Client: The target is a DUF4286 domain-containing protein from Barnesiella, possibly just one domain of it.

Target sequence: MIIFNTTYHADNARKDEFIDWLKESYIPTVVEHGLLREPQLTRIFADNEDEGTSLSLQFKSPDTESLERWHEECGEALLAEMQKRFGDQVLGFSTLLEVIDL

Starting nanobody, numbered sequentially along the chain: QVQLVESGGALVQPGGSLRLSCAASGFTSPPFLVRWYRQAPGKEREWVAGMDILVPLTSYEDSVKGRFTISRDDARNTVYLQMNSLKPEDTAVYYCNVYSRKQYWGQGTQVTVSS

Predicted starting complex, target first:
Amino acid sequence: MIIFNTTYHADNARKDEFIDWLKESYIPTVVEHGLLREPQLTRIFADNEDEGTSLSLQFKSPDTESLERWHEECGEALLAEMQKRFGDQVLGFSTLLEVIDL
Amino acid sequence: QVQLVESGGALVQPGGSLRLSCAASGFTSPPFLVRWYRQAPGKEREWVAGMDILVPLTSYEDSVKGRFTISRDDARNTVYLQMNSLKPEDTAVYYCNVYSRKQYWGQGTQVTVSS
């Protein structure tokens, strides 16, 4: 079980619009595609909040192959749309987390 | 300090190929995201391609998809943009942009596609 985490930094002038777009378009599209599931969107507390807002968006993926397939079928187009809408006012980078059972 | 240096811009005929390089130095931690932008005369700067470094997922603007490929060489701290089947519409100054805690920009490299 893999967690696909993307950390976003959004300009404060665009953050509400970005959050709305994630909730109304990005997340529903990913969930409808079906390979990634259990979305969680959180705000990251950071020292430089005057310069922007940091968010974490996480999904669960069964494995890395499912994530690669999702990217080819769905994710690349969503990332391109994000860039068209927000340009350099929203930046995102991803990390993979392996779930360790407690 | 952090420096980004683009290179590889040239004059080339339609249908030709170029490889742009973005050499990074001065980072205390690995960069997370690399992007290429371009700006044609009289136009706004536009996104061309991007690569997430930690999860190597790539994305492309529609007009370059299938013709341009972003890649990296970790040993040289260098990111490349391979540009094939070049068109006059690809004529622009190409900029490397790297995110590592904040954004960094290179100076740009000129690509001219002309007969």

Consultant: All structures and binding effects here are computed, with nothing measured in an assay.

Client: Would L57V with T58S hurt how this nanobody sticks to the target?

Consultant: Yes, it's predicted to hurt. In the starting CDR2, L57 rests against the target's helical H71, and the backbone of T58 hydrogen-bonds to that same histidine. The variant has no reliable pose. Valine may be too short to reach H71, but the two mutations can't be judged separately. We keep the starting design.

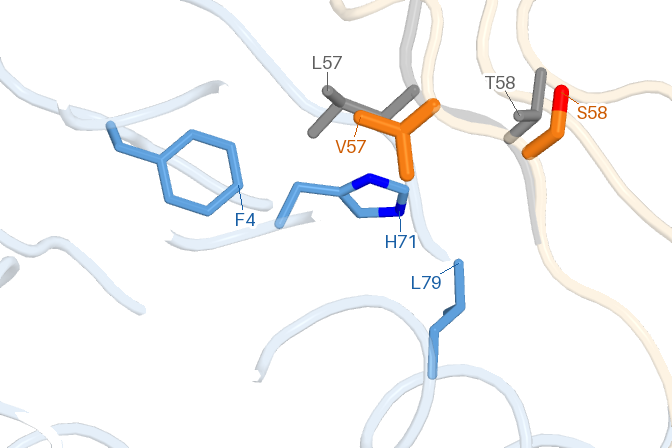
L57V and T58S near target F4, H71 and L79, with old side chains gray, new ones orange and target residues blue. Only one of the repeated predictions is pictured each time, with dashes for its possible hydrogen bonds; some don't hold up in repeat predictions, and the text doesn't count them.

Client: Would S59Y with Q103H disrupt binding?

Consultant: No, the pair is predicted to enhance it. In CDR2, S59 touches target E76 and L79, while the tyrosine settles on L79. In CDR3, histidine gives up glutamine's hydrogen bond to the target's D88 backbone and lies against D88 and L91.

Elsewhere, binder R35 gains a salt bridge and Y37 a hydrogen bond, both to target D88. Binder L57 reaches L79, though Y60 loses its backbone hydrogen bond to E76. The new polar contacts may contribute, but neither mutation can take sole credit. Both carry forward.

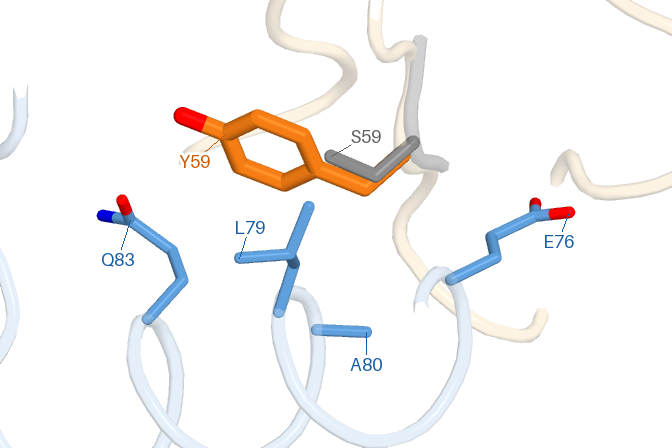
S59Y beside target E76, L79, A80 and Q83.

Client: Does the Y59L variant retain less affinity than the best design so far?

Consultant: Yes, far less, by prediction. Tyrosine covers L79 on the target's helix, whereas leucine leaves the complex without a convincing arrangement. Both can make hydrophobic contacts, so I infer that the ring's broad, flat shape matters in this design. Y59 stays.

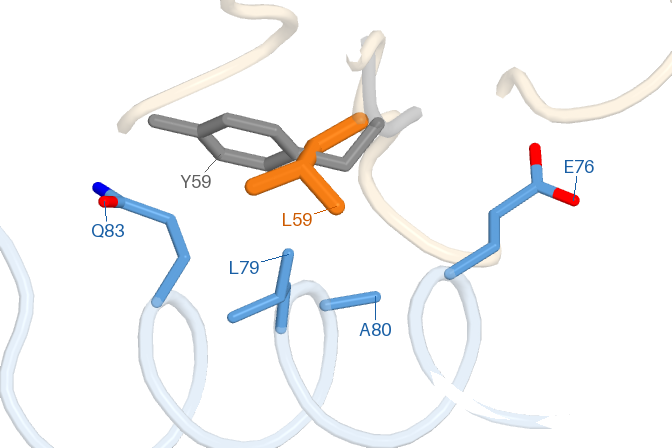
Y59L with target E76, L79, A80 and Q83.

Client: What is the net effect of combining L33M with Y59L?

Consultant: A large predicted loss in binding. The binder's L33, in CDR1, sits against L91 and F93 on a target strand, and Y59 against L79. No dependable pose emerges after the swap. Y59L is already damaging alone, so all we learn about the flexible methionine is that it offers no rescue.

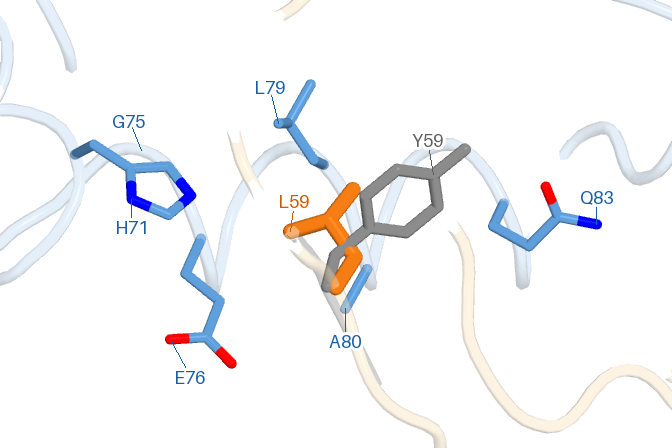
Y59L near target H71, E76, L79, A80 and Q83, with the variant laid onto the earlier design's pose.

Client: Is the variant with D52N and Y59S a stronger binder than the best design so far?

Consultant: No, it's expected to be much weaker. D52, in CDR2, contacts target F93 and S94, hydrogen-bonding to both the backbone and side chain of S94. Asparagine removes the charge and replaces an acceptor oxygen with a donor group, which could upset that pairing. But serine also removes the ring over L79, and with no trustworthy pose I can't divide the blame.

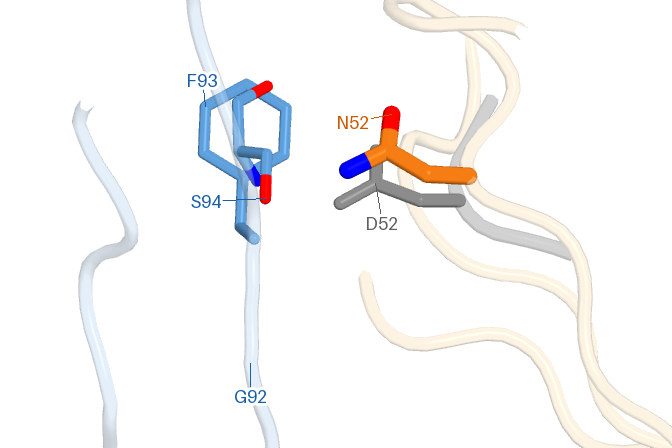
D52N beside target G92, F93 and S94.

Client: Does L54G with Y59S represent an improvement?

Consultant: No, the prediction is a large regression. L54, also in CDR2, only grazes target S94 and T95, while Y59 lies on L79. Both mutations strip away side-chain bulk, and the variant's placement becomes uncertain. Either or both could be responsible, and neither is kept.

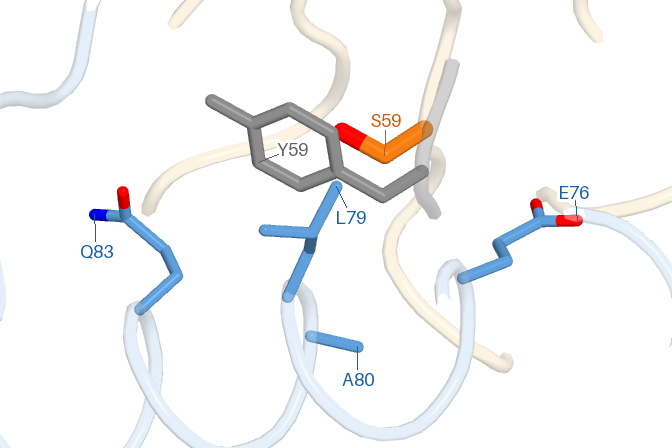
Y59S with target E76, L79, A80 and Q83.

Client: Would L54G alone hurt how the binder sticks?

Consultant: Yes, it's predicted to hurt badly, and again there is no reliable pose. Leucine's faint contact with target S94 and T95 doesn't explain so large a loss. Glycine gives a backbone more freedom, so it may unsettle CDR2 in this particular design. We keep L54 here.

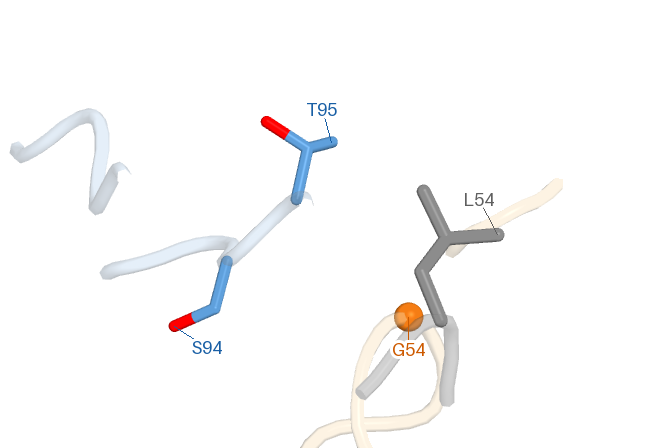
L54G next to target S94 and T95.

Client: Would F32H disrupt binding?

Consultant: Yes, modelled binding is severely disrupted. F32, in CDR1, just brushes the target's F93, and the histidine variant finds no convincing placement. A more polar ring may be a poor neighbour for phenylalanine, or it may alter the loop's shape. Such a light contact can't settle the cause. F32 stays.

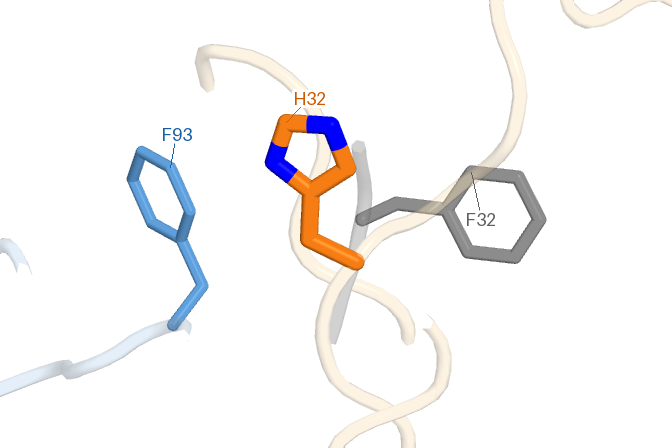
F32H beside target F93.

Client: Does the H103I variant retain less affinity than the best design so far?

Consultant: No, it's predicted to hold much more. Isoleucine touches the same target residues as histidine, D88 and L91. Meanwhile, the hydrogen bond to target Q83 passes from binder R35 to the framework's Y37. Those contacts alone hardly explain the size of the gain, but a branched hydrocarbon plausibly fits against L91 better than a polar ring does. This single mutation earns the credit, and I103 carries forward.

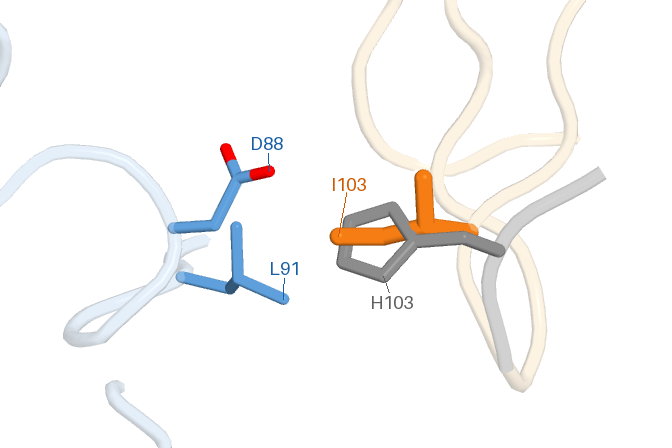
H103I against target D88 and L91.

Client: What is the net effect of R35N on that design?

Consultant: A large net loss in computed binding. The binder's R35, in CDR1, forms a salt bridge with D88 in a target loop. Asparagine is neutral and much shorter, and the variant has no dependable pose. That suggests this site needs arginine's charge, its reach or both, so we keep it.

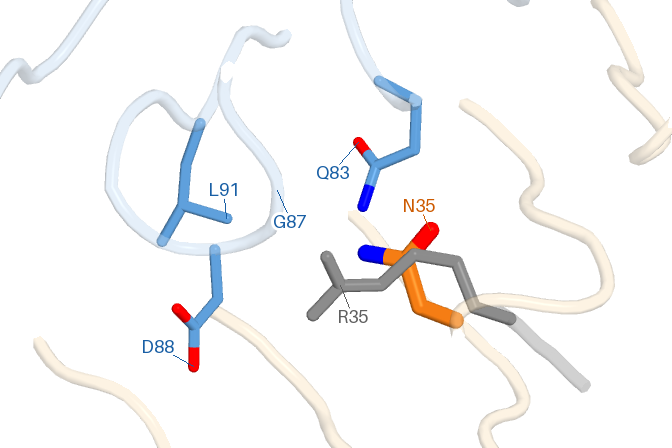
R35N near target Q83, G87, D88 and L91.

Client: Is the variant with L54G and Y59F a stronger binder than the best design so far?

Consultant: Yes, it's predicted to be stronger. By this stage Y59 spans target E76, L79, A80 and Q83. Phenylalanine, lacking the hydroxyl, lets go of E76 and keeps the other three. L54 skims target F93, S94 and T95, while glycine skims only S94. Binder V55 comes away from S94 and T95, and R35 regains its hydrogen bond to Q83.

A nonpolar ring plausibly suits L79 and A80, but Y59F isn't isolated here. L54G was harmful alone in the design with Y59 and H103, so either its effect depends on context or Y59F outweighs it. Both mutations carry forward.

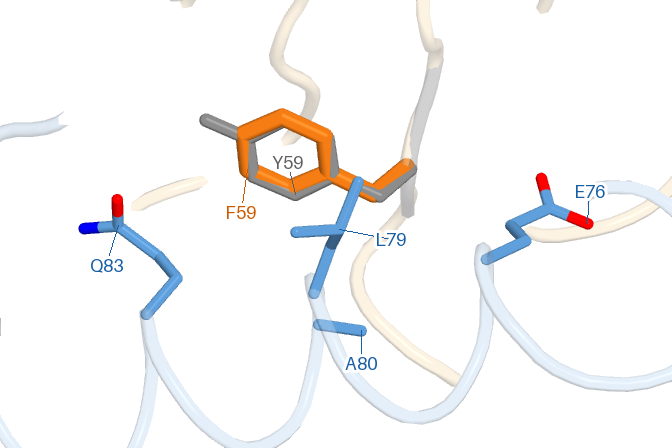
Y59F against target E76, L79, A80 and Q83.

Client: Does F59M represent an improvement?

Consultant: No, it's a large predicted regression. Methionine keeps contact with target L79 and A80 but loses Q83. Binder V55 returns to S94 and T95, which evidently doesn't compensate. A slender, flexible chain probably covers this helix face less well than a rigid ring. F59 stays.

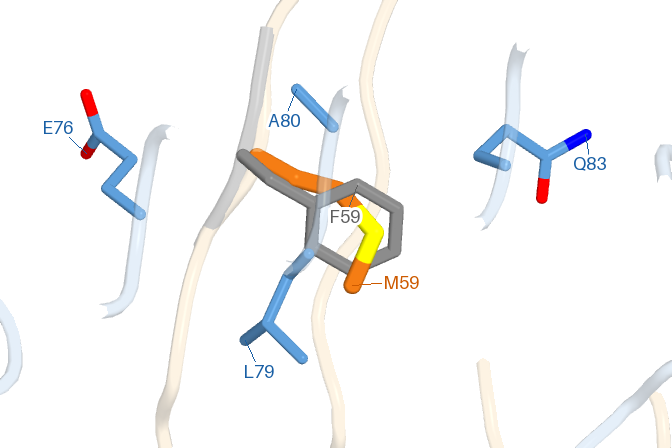
F59M with target E76, L79, A80 and Q83.

Client: Would L33N with F59W hurt how the binder sticks?

Consultant: Yes, it's expected to hurt a great deal. The binder shifts on the target. Tryptophan leaves A80 and Q83 and lies against W70, H71, G75, E76 and L79. Binder residue 33 trades light contact with L91 and G92 for contact with F93, which F32 loses.

Binder R35 gives up its bonds to Q83 and D88 and hydrogen-bonds to the G92 backbone, while R45 takes over the D88 salt bridge and Y37 rests against D88. The larger ring may not fit the original seat, though the polar asparagine could also drive the shift. Neither is kept.

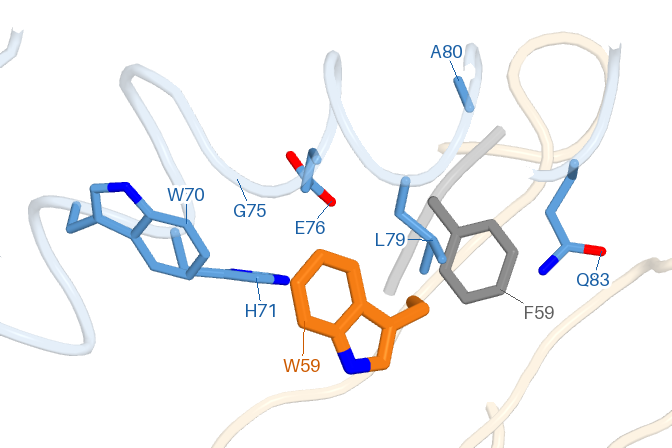
F59W among target W70, H71, G75, E76, L79, A80 and Q83.

Client: Would F59L disrupt binding?

Consultant: Yes, the prediction is severe disruption. Phenylalanine's contacts with target L79, A80 and Q83 give way to an unresolved pose. Leucine has now done poorly in place of both tyrosine and phenylalanine, which suggests that hydrophobicity alone isn't enough here.

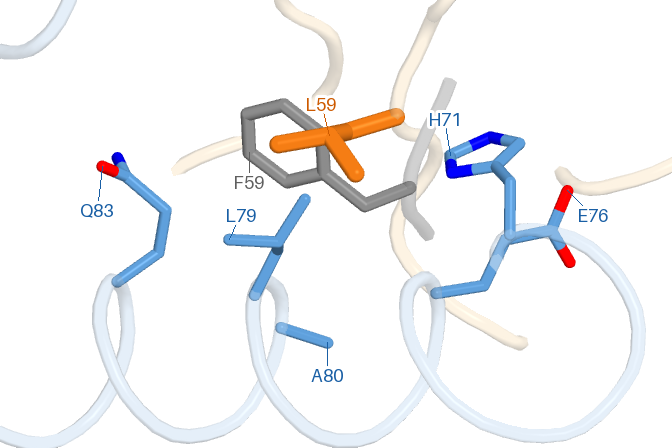
F59L near target H71, E76, L79, A80 and Q83.

Client: Does the variant with F32V and L57Q retain less affinity than the best design so far?

Consultant: Yes, it's predicted to retain less. Valine still touches target F93, as phenylalanine does. But where L57 nestles among target F4, H71 and L79, glutamine keeps only H71. Binder F59 also loses A80 and Y60 loses E76, although Y99 picks up F93. A polar amide in that largely hydrophobic spot is my main suspect, but F32V may contribute. We keep neither.

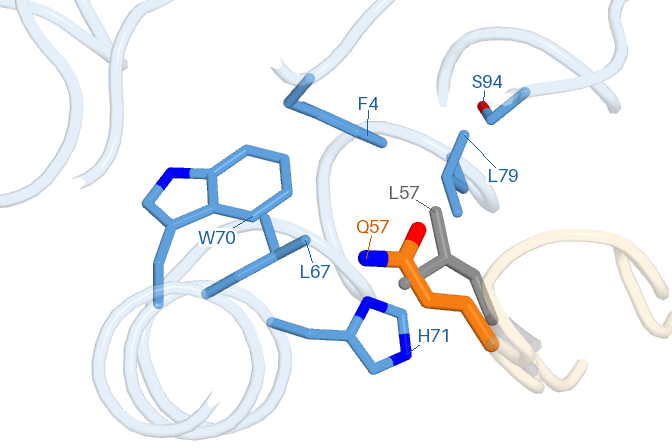
L57Q among target F4, L67, W70, H71, L79 and S94.

Client: What is the net effect of F32L with Y99F?

Consultant: Essentially no net effect is predicted. Leucine preserves the contact with target F93. In CDR3, phenylalanine keeps tyrosine's contact with L91 and adds F93. The ring at binder position 32 and the hydroxyl at 99 both look dispensable, unless opposing effects cancel. The best design so far stands.

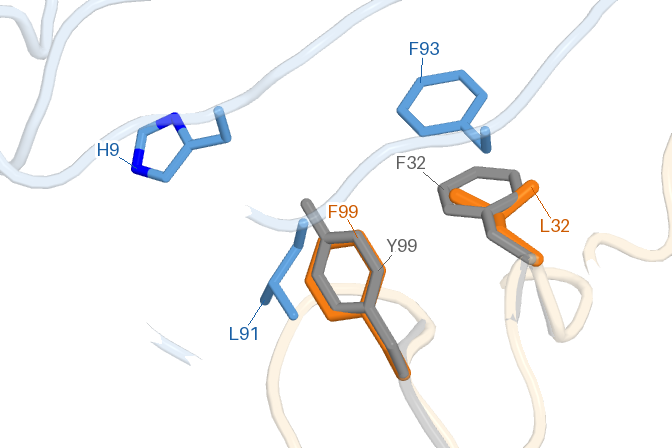
F32L and Y99F near target H9, L91 and F93.

Client: Which design is best overall?

Consultant: The one carrying L54G, S59F and Q103I. It has a confidently modelled interface and is predicted to bind far better than the starting nanobody.

Final sequence: QVQLVESGGALVQPGGSLRLSCAASGFTSPPFLVRWYRQAPGKEREWVAGMDIGVPLTFYEDSVKGRFTISRDDARNTVYLQMNSLKPEDTAVYYCNVYSRKIYWGQGTQVTVSS

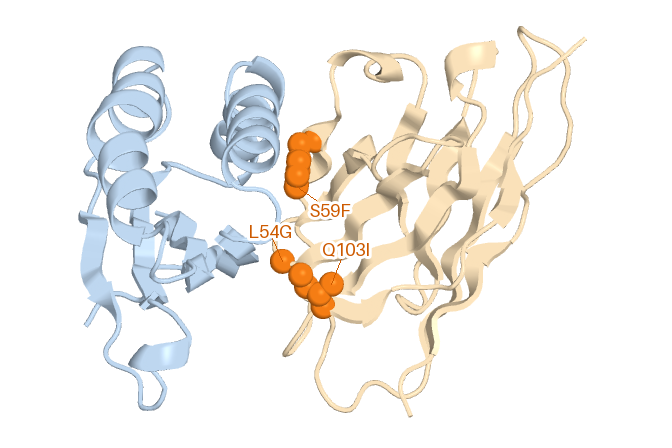
The whole final complex, with the target pale blue, the binder pale orange and side chains that differ from the start as orange spheres.

Client: What does this target want from a binder?

Consultant: On the target's helical surface, the predictions favor a six-membered aromatic ring at binder position 59, covering L79, A80 and Q83. They also favor keeping leucine at 57, against F4, H71 and L79. On the strand, they favor nonpolar packing: isoleucine at 103 and tyrosine or phenylalanine at 99 against L91, and phenylalanine or leucine at 32 against F93.

The favored polar anchor is binder R35, which, with Y37, engages target D88 and Q83. Binder D52 hydrogen-bonds to S94 and looks worth keeping, though it was never changed alone. In the framework, W47 lies on target A80, Q83 and K84, while D62 and K65 form salt bridges with K84 and E76, but no mutation tests these.

The predictions argue against leucine or methionine at binder position 59, histidine at 32 and asparagine at 35. Tryptophan at 59 and valine or glutamine at 57 are suspect, on evidence from paired mutations only. Glycine at 54 is supported only in the company of F59 and I103.